Side-chain substitutions in a nanobody designed against a MarR family regulator

A protein surface that mixes hydrophobic and acidic side chains poses a chemical problem: a binder must cover the nonpolar groups without stranding carboxylates away from water or a polar partner. The site examined here, formed by helices and loops of a MarR family transcriptional regulator from Halobacteriales, was of this kind. The binder was a 119-residue nanobody with three binding loops, CDR1 to CDR3.

Target sequence: MSANSKRSDWDSVESLDWMLSVDDRLLTYFGKHGPGLCPEAAGMLGLHVSFAEKRCETLCDHGFLRKCNTRYHLTDIGQQYLDTDE

Starting nanobody: QVQLVESGGGLVQAGGSLRLSCAASGSISRVLAMGWYRQAPGKQRELVAAIIINGIPKYADSVKGRFTISRDNAKNTVYLQMNSLKPGDTAVYYCNLKKISSSGRPNYWGQGTQVTVSS

Co-folded model of the target and the binder:
């Protein structure tokens, strides 16, 4: 987004469309299995590894994961996203 | 599925303050954002403020510096503190919750709470 092309903060809220359904599956994987390598998640989920790496990095960029020593960890935000209230 | 209950609206003089609350219940996992929209008579519904799951607040230009959105995750409740209210803030305020699902991003709406600012 360029500053001149946006008219309000509303566009930023609407642009949350970045999250794909596969991102939910990756976050669910790390929530269930704990910190891990992206190729392991890709294998378990039937995803192409290079695609899964791109999504994991995107999830890091948005604060859902953090990468530490090649392993991806859920952040507090990632865990909060996954929590189910009954 | 998701129920949103708004409270805190009312009549207030210009320069005054109100605090709106919106409590969410039901299937409240996978929430991307919660926030507030408003609609004045004869106008389109507009975003006022939203808080994204990663905690980043967003505001309409017309309310920046006067309104503050916050979220209590333990209570699944979002708040809108409205200070320095102006007659132009008069509207019905609607709570909104955005989720992710396999087929889209469904929106859930509250029934609205009236805010009236008199001069």
């Amino acid at each position: 987004m360029s500053a001149n092309s946006k008219r309000s903060d509303w566009d930023s809220v609407e642009s949350l469309d970045w999250m794909l359904s596969v991102d939910d599956r990756l976050l669910t994987y790390f929530g269930k299995h704990g910190p891990g390598l992206c190729p392991e998640a890709a294998g378990m989920l039937g995803l192409h590894v290079s695609f899964a790496e791109k999504r994991c990095e995107t999830l890091c960029d948005h604060g859902f994961l953090r990468k530490c020593n090649t392993r991806y960890h859920l952040t507090d935000i990632g865990q909060q996203y996954l929590d189910t209230d009954e | 599925q998701v129920q949103l209950v708004e409270s805190g609206g009312g009549l207030v003089q210009a320069g005054g303050s109100l605090r709106l609350s919106c409590a969410a219940s039901g299937s409240i996992s996978r929430v991307l954002a919660m926030g507030w929209y408003r609609q004045a008579p004869g106008k389109q519904r507009e975003l006022v403020a939203a808080i994204i799951i990663n905690g980043i607040p967003k505001y309409a230009d017309s309310v920046k510096g006067r309104f503050t959105i916050s979220r209590d995750n333990a209570k699944n409740t979002v708040y809108l503190q409205m200070n320095s209210l102006k007659p132009g803030d008069t509207a019905v305020y609607y709570c909104n919750l955005k989720k992710i699902s396999s087929s889209g991003r469904p929106n859930y709406w509250g029934q609205g709470t009236q805010v009236t600012v008199s001069s």

Residues are numbered sequentially along each chain, not by an antibody scheme. All structures were predicted, and every judgment of binding was computed from them rather than measured. In each round, a script made substitutions in the current lead, initially the starting nanobody, and the variant was compared with that lead.

Round 1 changed Ile100 to Met in CDR3. The starting nanobody could not be placed reliably on the target, so the isoleucine had no assignable contacts. The substitution was predicted to stabilize the complex and was carried forward. Met100 lay against target Met19, Leu20, Ser21 and Tyr81. Its longer, unbranched side chain probably adapted to this largely nonpolar patch better than the β-branched isoleucine could.

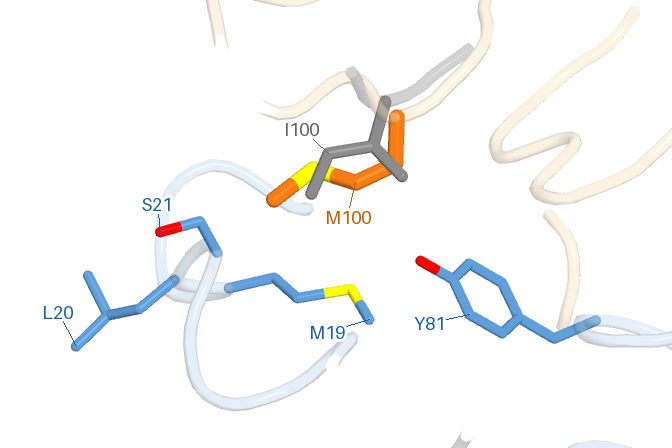
Ile100 to Met near target Met19, Leu20, Ser21 and Tyr81, with the old side chain gray, the new one orange and target residues blue. These views use one predicted model apiece and draw its polar contacts as dashes; only those that persist from model to model count as bonds in the text.

Round 2 combined Ile52 to Leu and Asn54 to His in CDR2 with Lys98 to Leu in CDR3. Ile52 had rested on target Leu16 and Asn54 on Ile77, while Lys98 grazed Val13. Predicted affinity was essentially unchanged, and the current lead was kept. Leu52 preserved the Leu16 contact, His54 only brushed Ile77, and Leu98 brushed Leu16. Binder Asn76 gained a hydrogen bond to target Asp85, without net benefit.

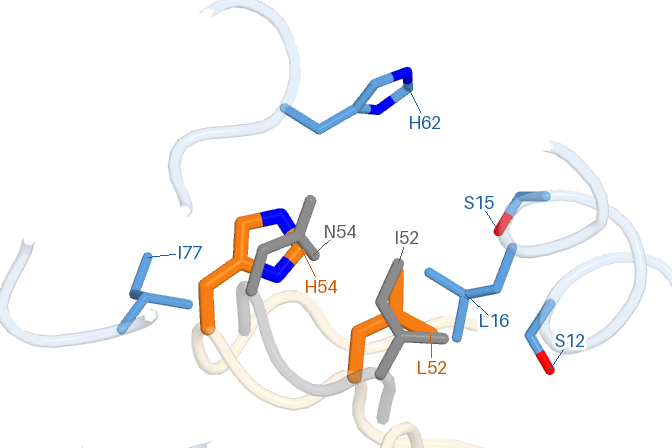
Asn54 to His and Ile52 to Leu, with target Leu16, His62 and Ile77.

Round 3 paired Arg30 to Val in CDR1 with Lys98 to Val. Lys98 made only its marginal contact with target Val13. Arg30 formed a salt bridge with target Asp24, donated a hydrogen bond to Thr28, and met Tyr81 through both packing and a hydrogen bond between backbones. The pair was expected to reduce affinity sharply and was dropped. No reliable binding geometry remained. Valine cannot replace the polar interactions of arginine, which made position 30 the likelier cause, although it was not isolated.

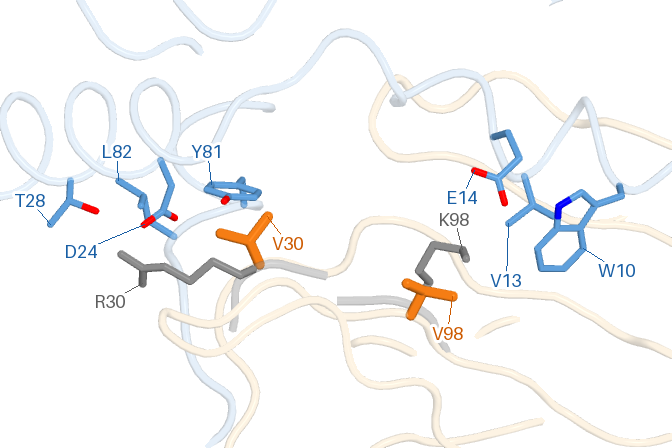
Arg30 to Val and Lys98 to Val overlaid on the earlier pose, with target Val13, Asp24, Thr28 and Tyr81.

In round 4, Arg30 to Leu accompanied Ile52 to Gln, altering the residues that engaged target Asp24, Thr28 and Tyr81 on one side and Leu16 on the other. The variant was predicted to destabilize the complex severely and was rejected. Its placement was again uncertain. A larger nonpolar residue apparently could not stand in for Arg30 either, though Gln52 may have contributed.

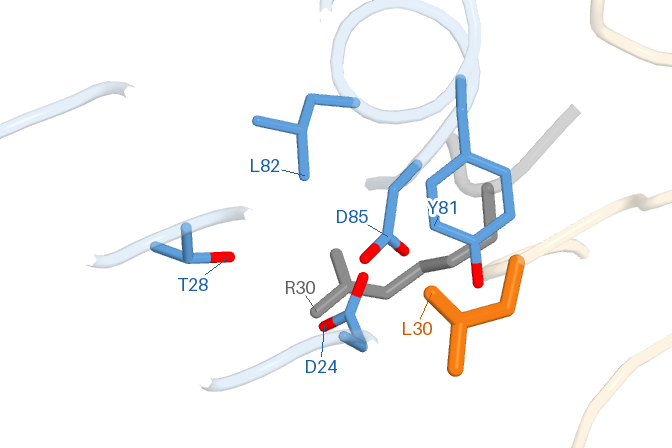
Arg30 to Leu, with target Asp24, Thr28 and Tyr81.

Round 5 changed Ser102 to Glu at a CDR3 position with no persistent target contact. Expected affinity stayed about level, so the serine remained. The glutamate also found no partner, and its charge probably stayed in solvent.

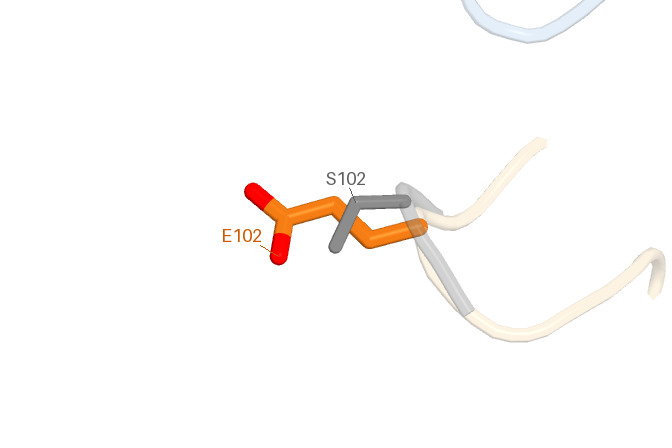
Ser102 to Glu, with no target residue close enough to be drawn.

Round 6 tested Arg105 to Gln in CDR3, where the arginine had hydrogen-bonded to the backbone of target Leu16 and Met19. This substitution was expected to enhance affinity and entered the current lead. Gln105 kept only the bond to Leu16, so the contacts did not explain the gain. A neutral amide may be cheaper to shield from water than a charged guanidinium group.

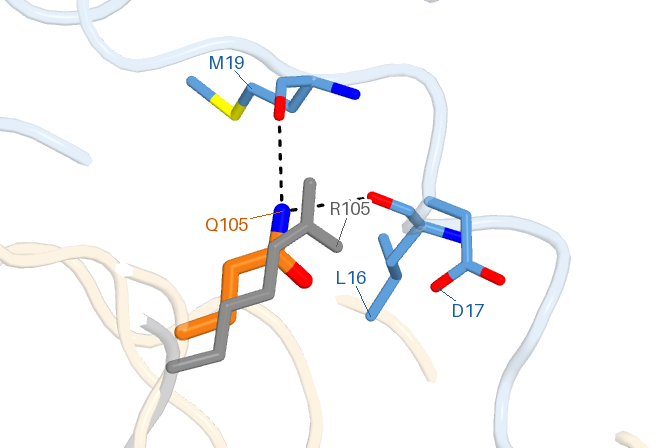
Arg105 to Gln, with target Leu16, Asp17 and Met19.

Round 7 changed Asn54 to Arg, replacing a CDR2 residue that sat against target Ile77. The complex was predicted to be destabilized, and the asparagine stayed. Arg54 touched His62 as well as Ile77 but formed no salt bridge, so the added contact may not have repaid the cost of confining a long, charged side chain.

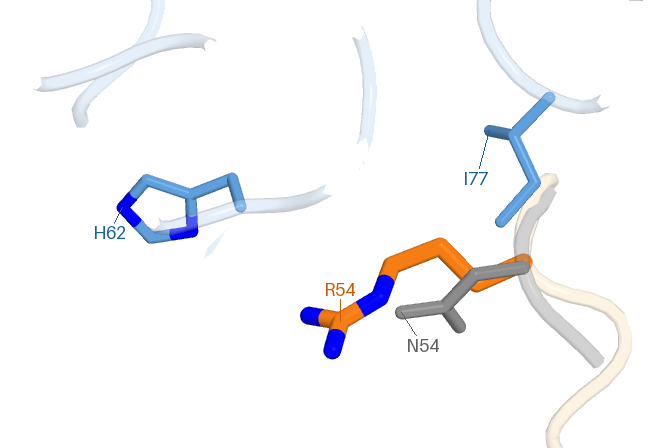
Asn54 to Arg, with target His62 and Ile77.

Round 8 introduced Pro57 to Leu in CDR2 and Lys98 to Arg. Pro57 had no lasting contact, and Lys98 now skimmed target Leu16. Together they were predicted to stabilize the complex, and both were adopted. Leu57 stayed clear of the target, whereas Arg98 leaned on Leu16 and formed a salt bridge with Asp17. The arginine's greater reach offered a plausible explanation, but an effect of removing the proline could not be excluded.

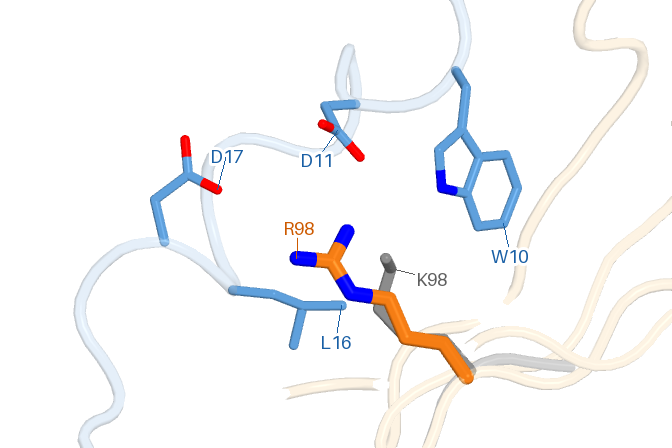
Lys98 to Arg, with target Trp10, Asp11, Leu16 and Asp17.

Round 9 combined Ser29 to Glu in CDR1 with Gln105 to Tyr and Asn107 to Gly in CDR3. Ser29 had contacted target Thr84, Gln105 the Leu16 backbone, and Asn107 Trp10. A large reduction in affinity was expected, and none was retained. The binder shifted, with Glu29 only grazing target Tyr81, Leu82 and Asp83, and Gly107 out of contact. Tyr105 lay against Leu16 and bonded to the Leu16 and Met19 backbone. Binder Leu47 reached Trp10, but Tyr37 lost its bond to the Trp10 backbone, and Arg30 and Arg98 lost packing against Asp24 and Leu16, respectively. Repulsion between Glu29 and target Asp83 was one possible cause among several.

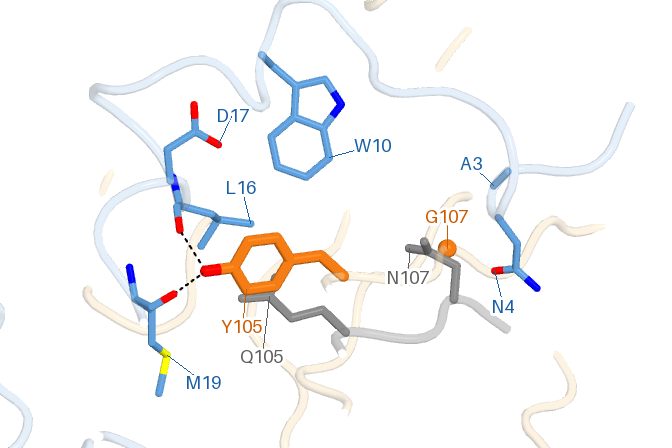
Gln105 to Tyr and Asn107 to Gly, with target Trp10, Leu16 and Met19.

Round 10 paired Ile28 to Leu in CDR1 with Ala50 to Leu in CDR2. Ile28 had lain against target Asp85, and Ala50 scarcely reached Val13. The pair was expected to enhance affinity and became part of the current lead. Leu28 merely brushed Asp83, while Leu50 made fuller contact with Val13, possibly filling a nonpolar gap. Binder Asn54 also engaged Ile77 and the His62 backbone, and Met100 gained contact with Ser21, so the benefit may have been spread across the interface.

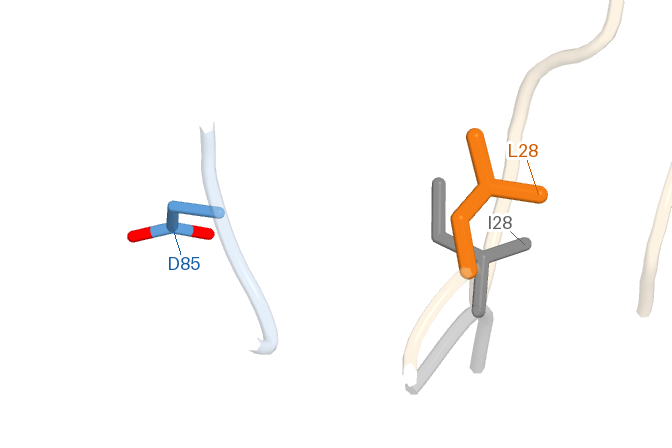
Ile28 to Leu, with target Asp85.

Round 11 revisited Asn54 to Arg, with the asparagine now hydrogen-bonded to the backbone of target His62 and resting on Ile77. It was predicted to destabilize the complex and was discarded. Arg54 kept both interactions and added packing against His62, and binder Met100 reached target Asp24. However, neighboring Ile53 lost contact with target Gln80, suggesting that this loop accommodated the arginine at some cost.

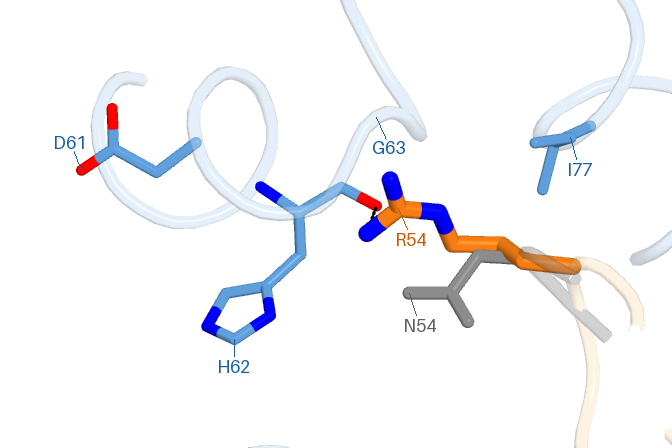
Asn54 to Arg, with target Asp61, His62, Gly63 and Ile77.

Round 12 tested Ser29 to Ile with Lys58 to Tyr in CDR2. Both original residues were peripheral, Ser29 lightly touching target Tyr81 through Thr84, and Lys58 Glu14 and Ser15. Affinity was expected to fall steeply, and the current lead stood. Ile29 remained marginal and Tyr58 made no sustained contact, changes too small to explain the loss. Bulk at position 29 or removal of a positive charge near an acidic surface may have mattered.

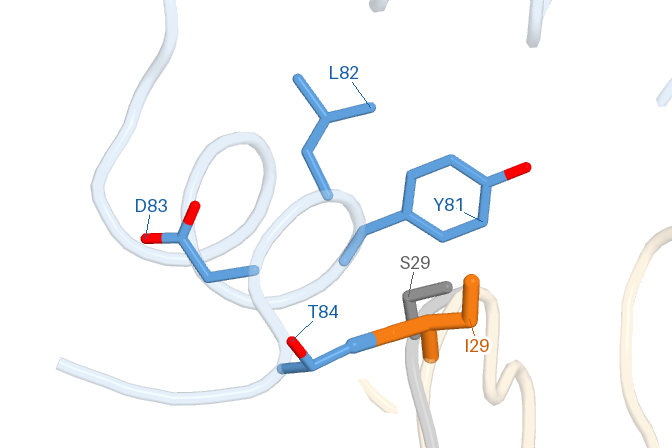
Ser29 to Ile, with target Tyr81, Leu82, Asp83 and Thr84.

Round 13 returned to Ser102 to Glu, the serine now just reaching target Ser21. The predicted stability of the complex was about the same, and the substitution was not kept. Glu102 made the same faint contact, consistent with a tolerant position on the rim.

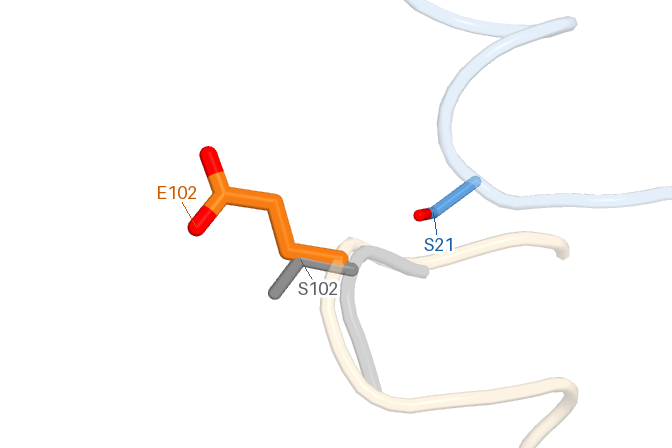
Ser102 to Glu, with target Ser21.

Round 14 changed Arg30 to Ser alone, at the position that engaged target Asp24, Thr28 and Tyr81. The substitution was predicted to destabilize the complex profoundly and was rejected. The binder could no longer be placed with confidence. Serine is polar but short and uncharged, so this isolated result supported the inference that the arginine's reach and charge anchored the interface, in agreement with rounds 3 and 4.

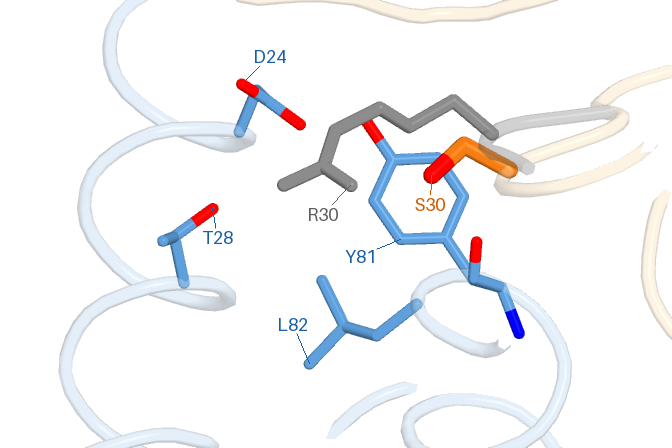
Arg30 to Ser overlaid on the earlier pose, with target Asp24, Thr28 and Tyr81.

Round 15 combined Ile52 to Asp with Asn107 to Asp. Ile52 had rested on target Leu16, and Asn107 was now hydrogen-bonded to Asp11. The pair was expected to reduce affinity and was set aside. Neither aspartate held a contact, the binder shifted, and its Asn54 left target Ile77. Asp107 may have been repelled by Asp11, though the two added charges were not tested separately.

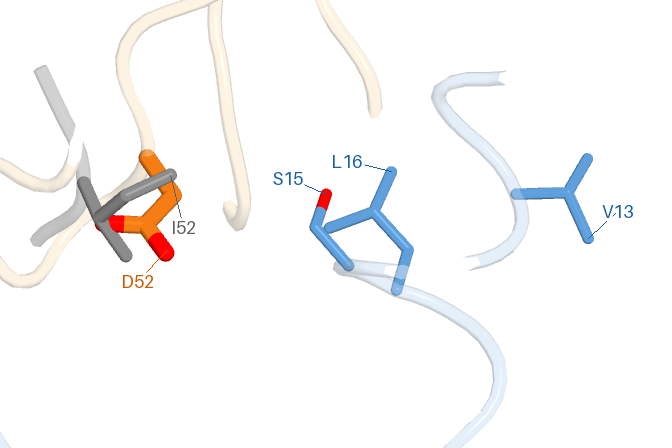
Ile52 to Asp, with target Val13, Ser15 and Leu16.

In round 16, Ile52 to Arg was paired with Arg98 to Gln. Ile52 contacted target Leu16, while Arg98, in this lead, bonded to the Asp11 backbone. Strong destabilization of the complex was predicted, and both were dropped. In a shifted pose, Arg52 still met Leu16, Gln98 bonded to the Glu14 backbone, and binder Tyr37 replaced Leu50 against target Val13. Moving a positive charge from CDR3 to a spot beside a leucine may have suited the surface poorly.

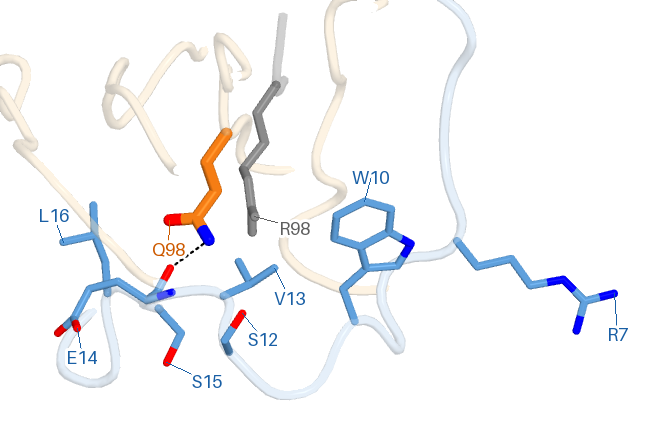
Arg98 to Gln, with target Trp10, Val13, Glu14 and Leu16.

Round 17 introduced Ile53 to Glu in CDR2 and Arg98 to Val. Ile53 had nestled among target Phe64, Ile77, Gln80 and Tyr81, and Arg98 bonded to the Asp11 backbone. The variant was expected to reduce affinity greatly and was not pursued. It bound in a different orientation, with Glu53 against target Leu16 and hydrogen-bonded to Trp18 and His62, and Val98 against Ile77. A carboxylate was probably ill suited to the original hydrophobic cluster, although the loss of Arg98 confounded that reading.

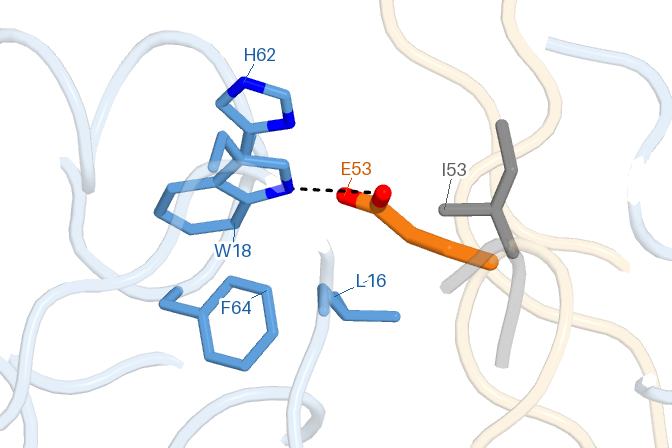
Ile53 to Glu, with the old binder overlaid on the new pose and target Leu16, Trp18, His62 and Phe64 drawn.

Round 18 changed Leu32 to Met in CDR1, where the leucine sat against target Leu16, Met19 and Tyr81. Predicted affinity was reduced, so the leucine stayed. Met32 kept those partners and added Phe64, and binder Ala33 reached Leu16. The contacts thus did not account for the loss; the more flexible methionine may have paid more to become ordered.

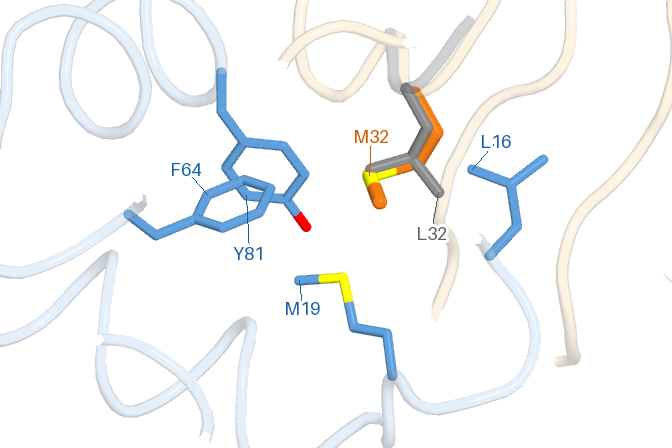
Leu32 to Met, with target Leu16, Met19, Phe64 and Tyr81.

Round 19 combined Ile52 to Asp, Asn54 to Arg and, in CDR3, Pro106 to Val. Ile52 had touched target Leu16, Asn54 had engaged Ile77 and the His62 backbone, and Pro106 had no regular partner. The combination was predicted to stabilize the complex and was adopted. Asp52 stayed against Leu16, Arg54 met Leu16 and Ile77 and hydrogen-bonded to His62, and Val106 made no lasting contact. Binder Met100 reached target Asp24 and Gln105 regained the Met19 backbone, while Leu50 lost Val13. Since Asp52 and Arg54 had each appeared in less favorable variants, their opposite charges may have compensated for one another, or replacing the proline may have relaxed CDR3.

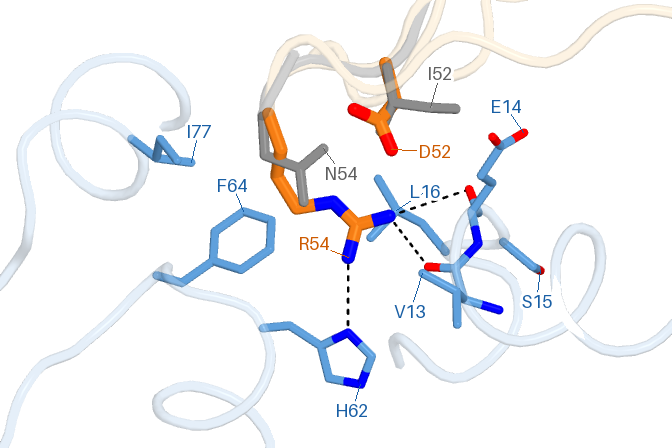
Asn54 to Arg and Ile52 to Asp, with the old binder overlaid on the new pose and target Leu16, His62 and Ile77 drawn.

This variant was the best design overall, with a confidently modelled interface and a predicted affinity far above that of the start. It carried Leu28, Leu50, Asp52, Arg54, Leu57, Arg98, Met100, Gln105 and Val106.

Final nanobody: QVQLVESGGGLVQAGGSLRLSCAASGSLSRVLAMGWYRQAPGKQRELVALIDIRGILKYADSVKGRFTISRDNAKNTVYLQMNSLKPGDTAVYYCNLRKMSSSGQVNYWGQGTQVTVSS

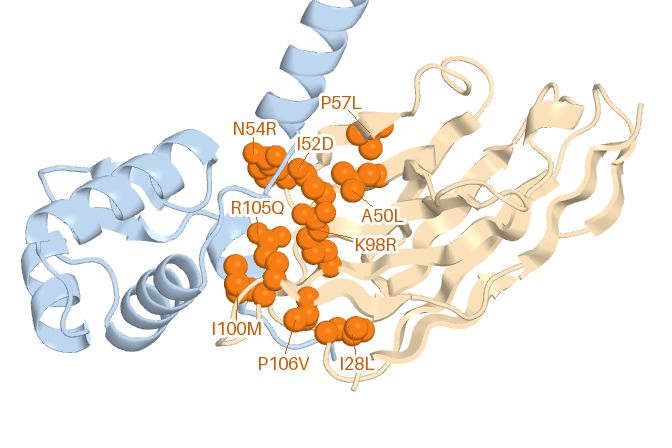
The whole final complex, with the target pale blue, the binder pale orange and side chains that differ from the start as orange spheres.

Overall, the predictions favored a nonpolar center bordered by well-placed polar groups. Binder Met100 and Leu32 covered the target surface around Met19 and Tyr81, with flexible methionine preferred at 100 and leucine at 32, while hydrophobic Ile53 occupied the cluster of Phe64, Ile77, Gln80 and Tyr81. The clearest requirement was arginine at binder position 30, paired with target Asp24 and also engaging Thr28 and Tyr81. Arg98 supplied a salt bridge to target Asp17, and neutral Gln105 bonded to the Leu16 and Met19 backbone. Asp52 and Arg54, beside target Leu16 and His62, were favored only together and alongside Val106.

The predictions argued against replacing Arg30 or Leu32, or introducing Arg54 alone. Less directly, because the substitutions came in groups, they disfavored larger residues at position 29, acids at 53 or 107, and replacing Arg98 with an uncharged residue. Glutamate at the peripheral position 102 made no appreciable difference, and extra contacts alone were no guarantee of higher predicted affinity.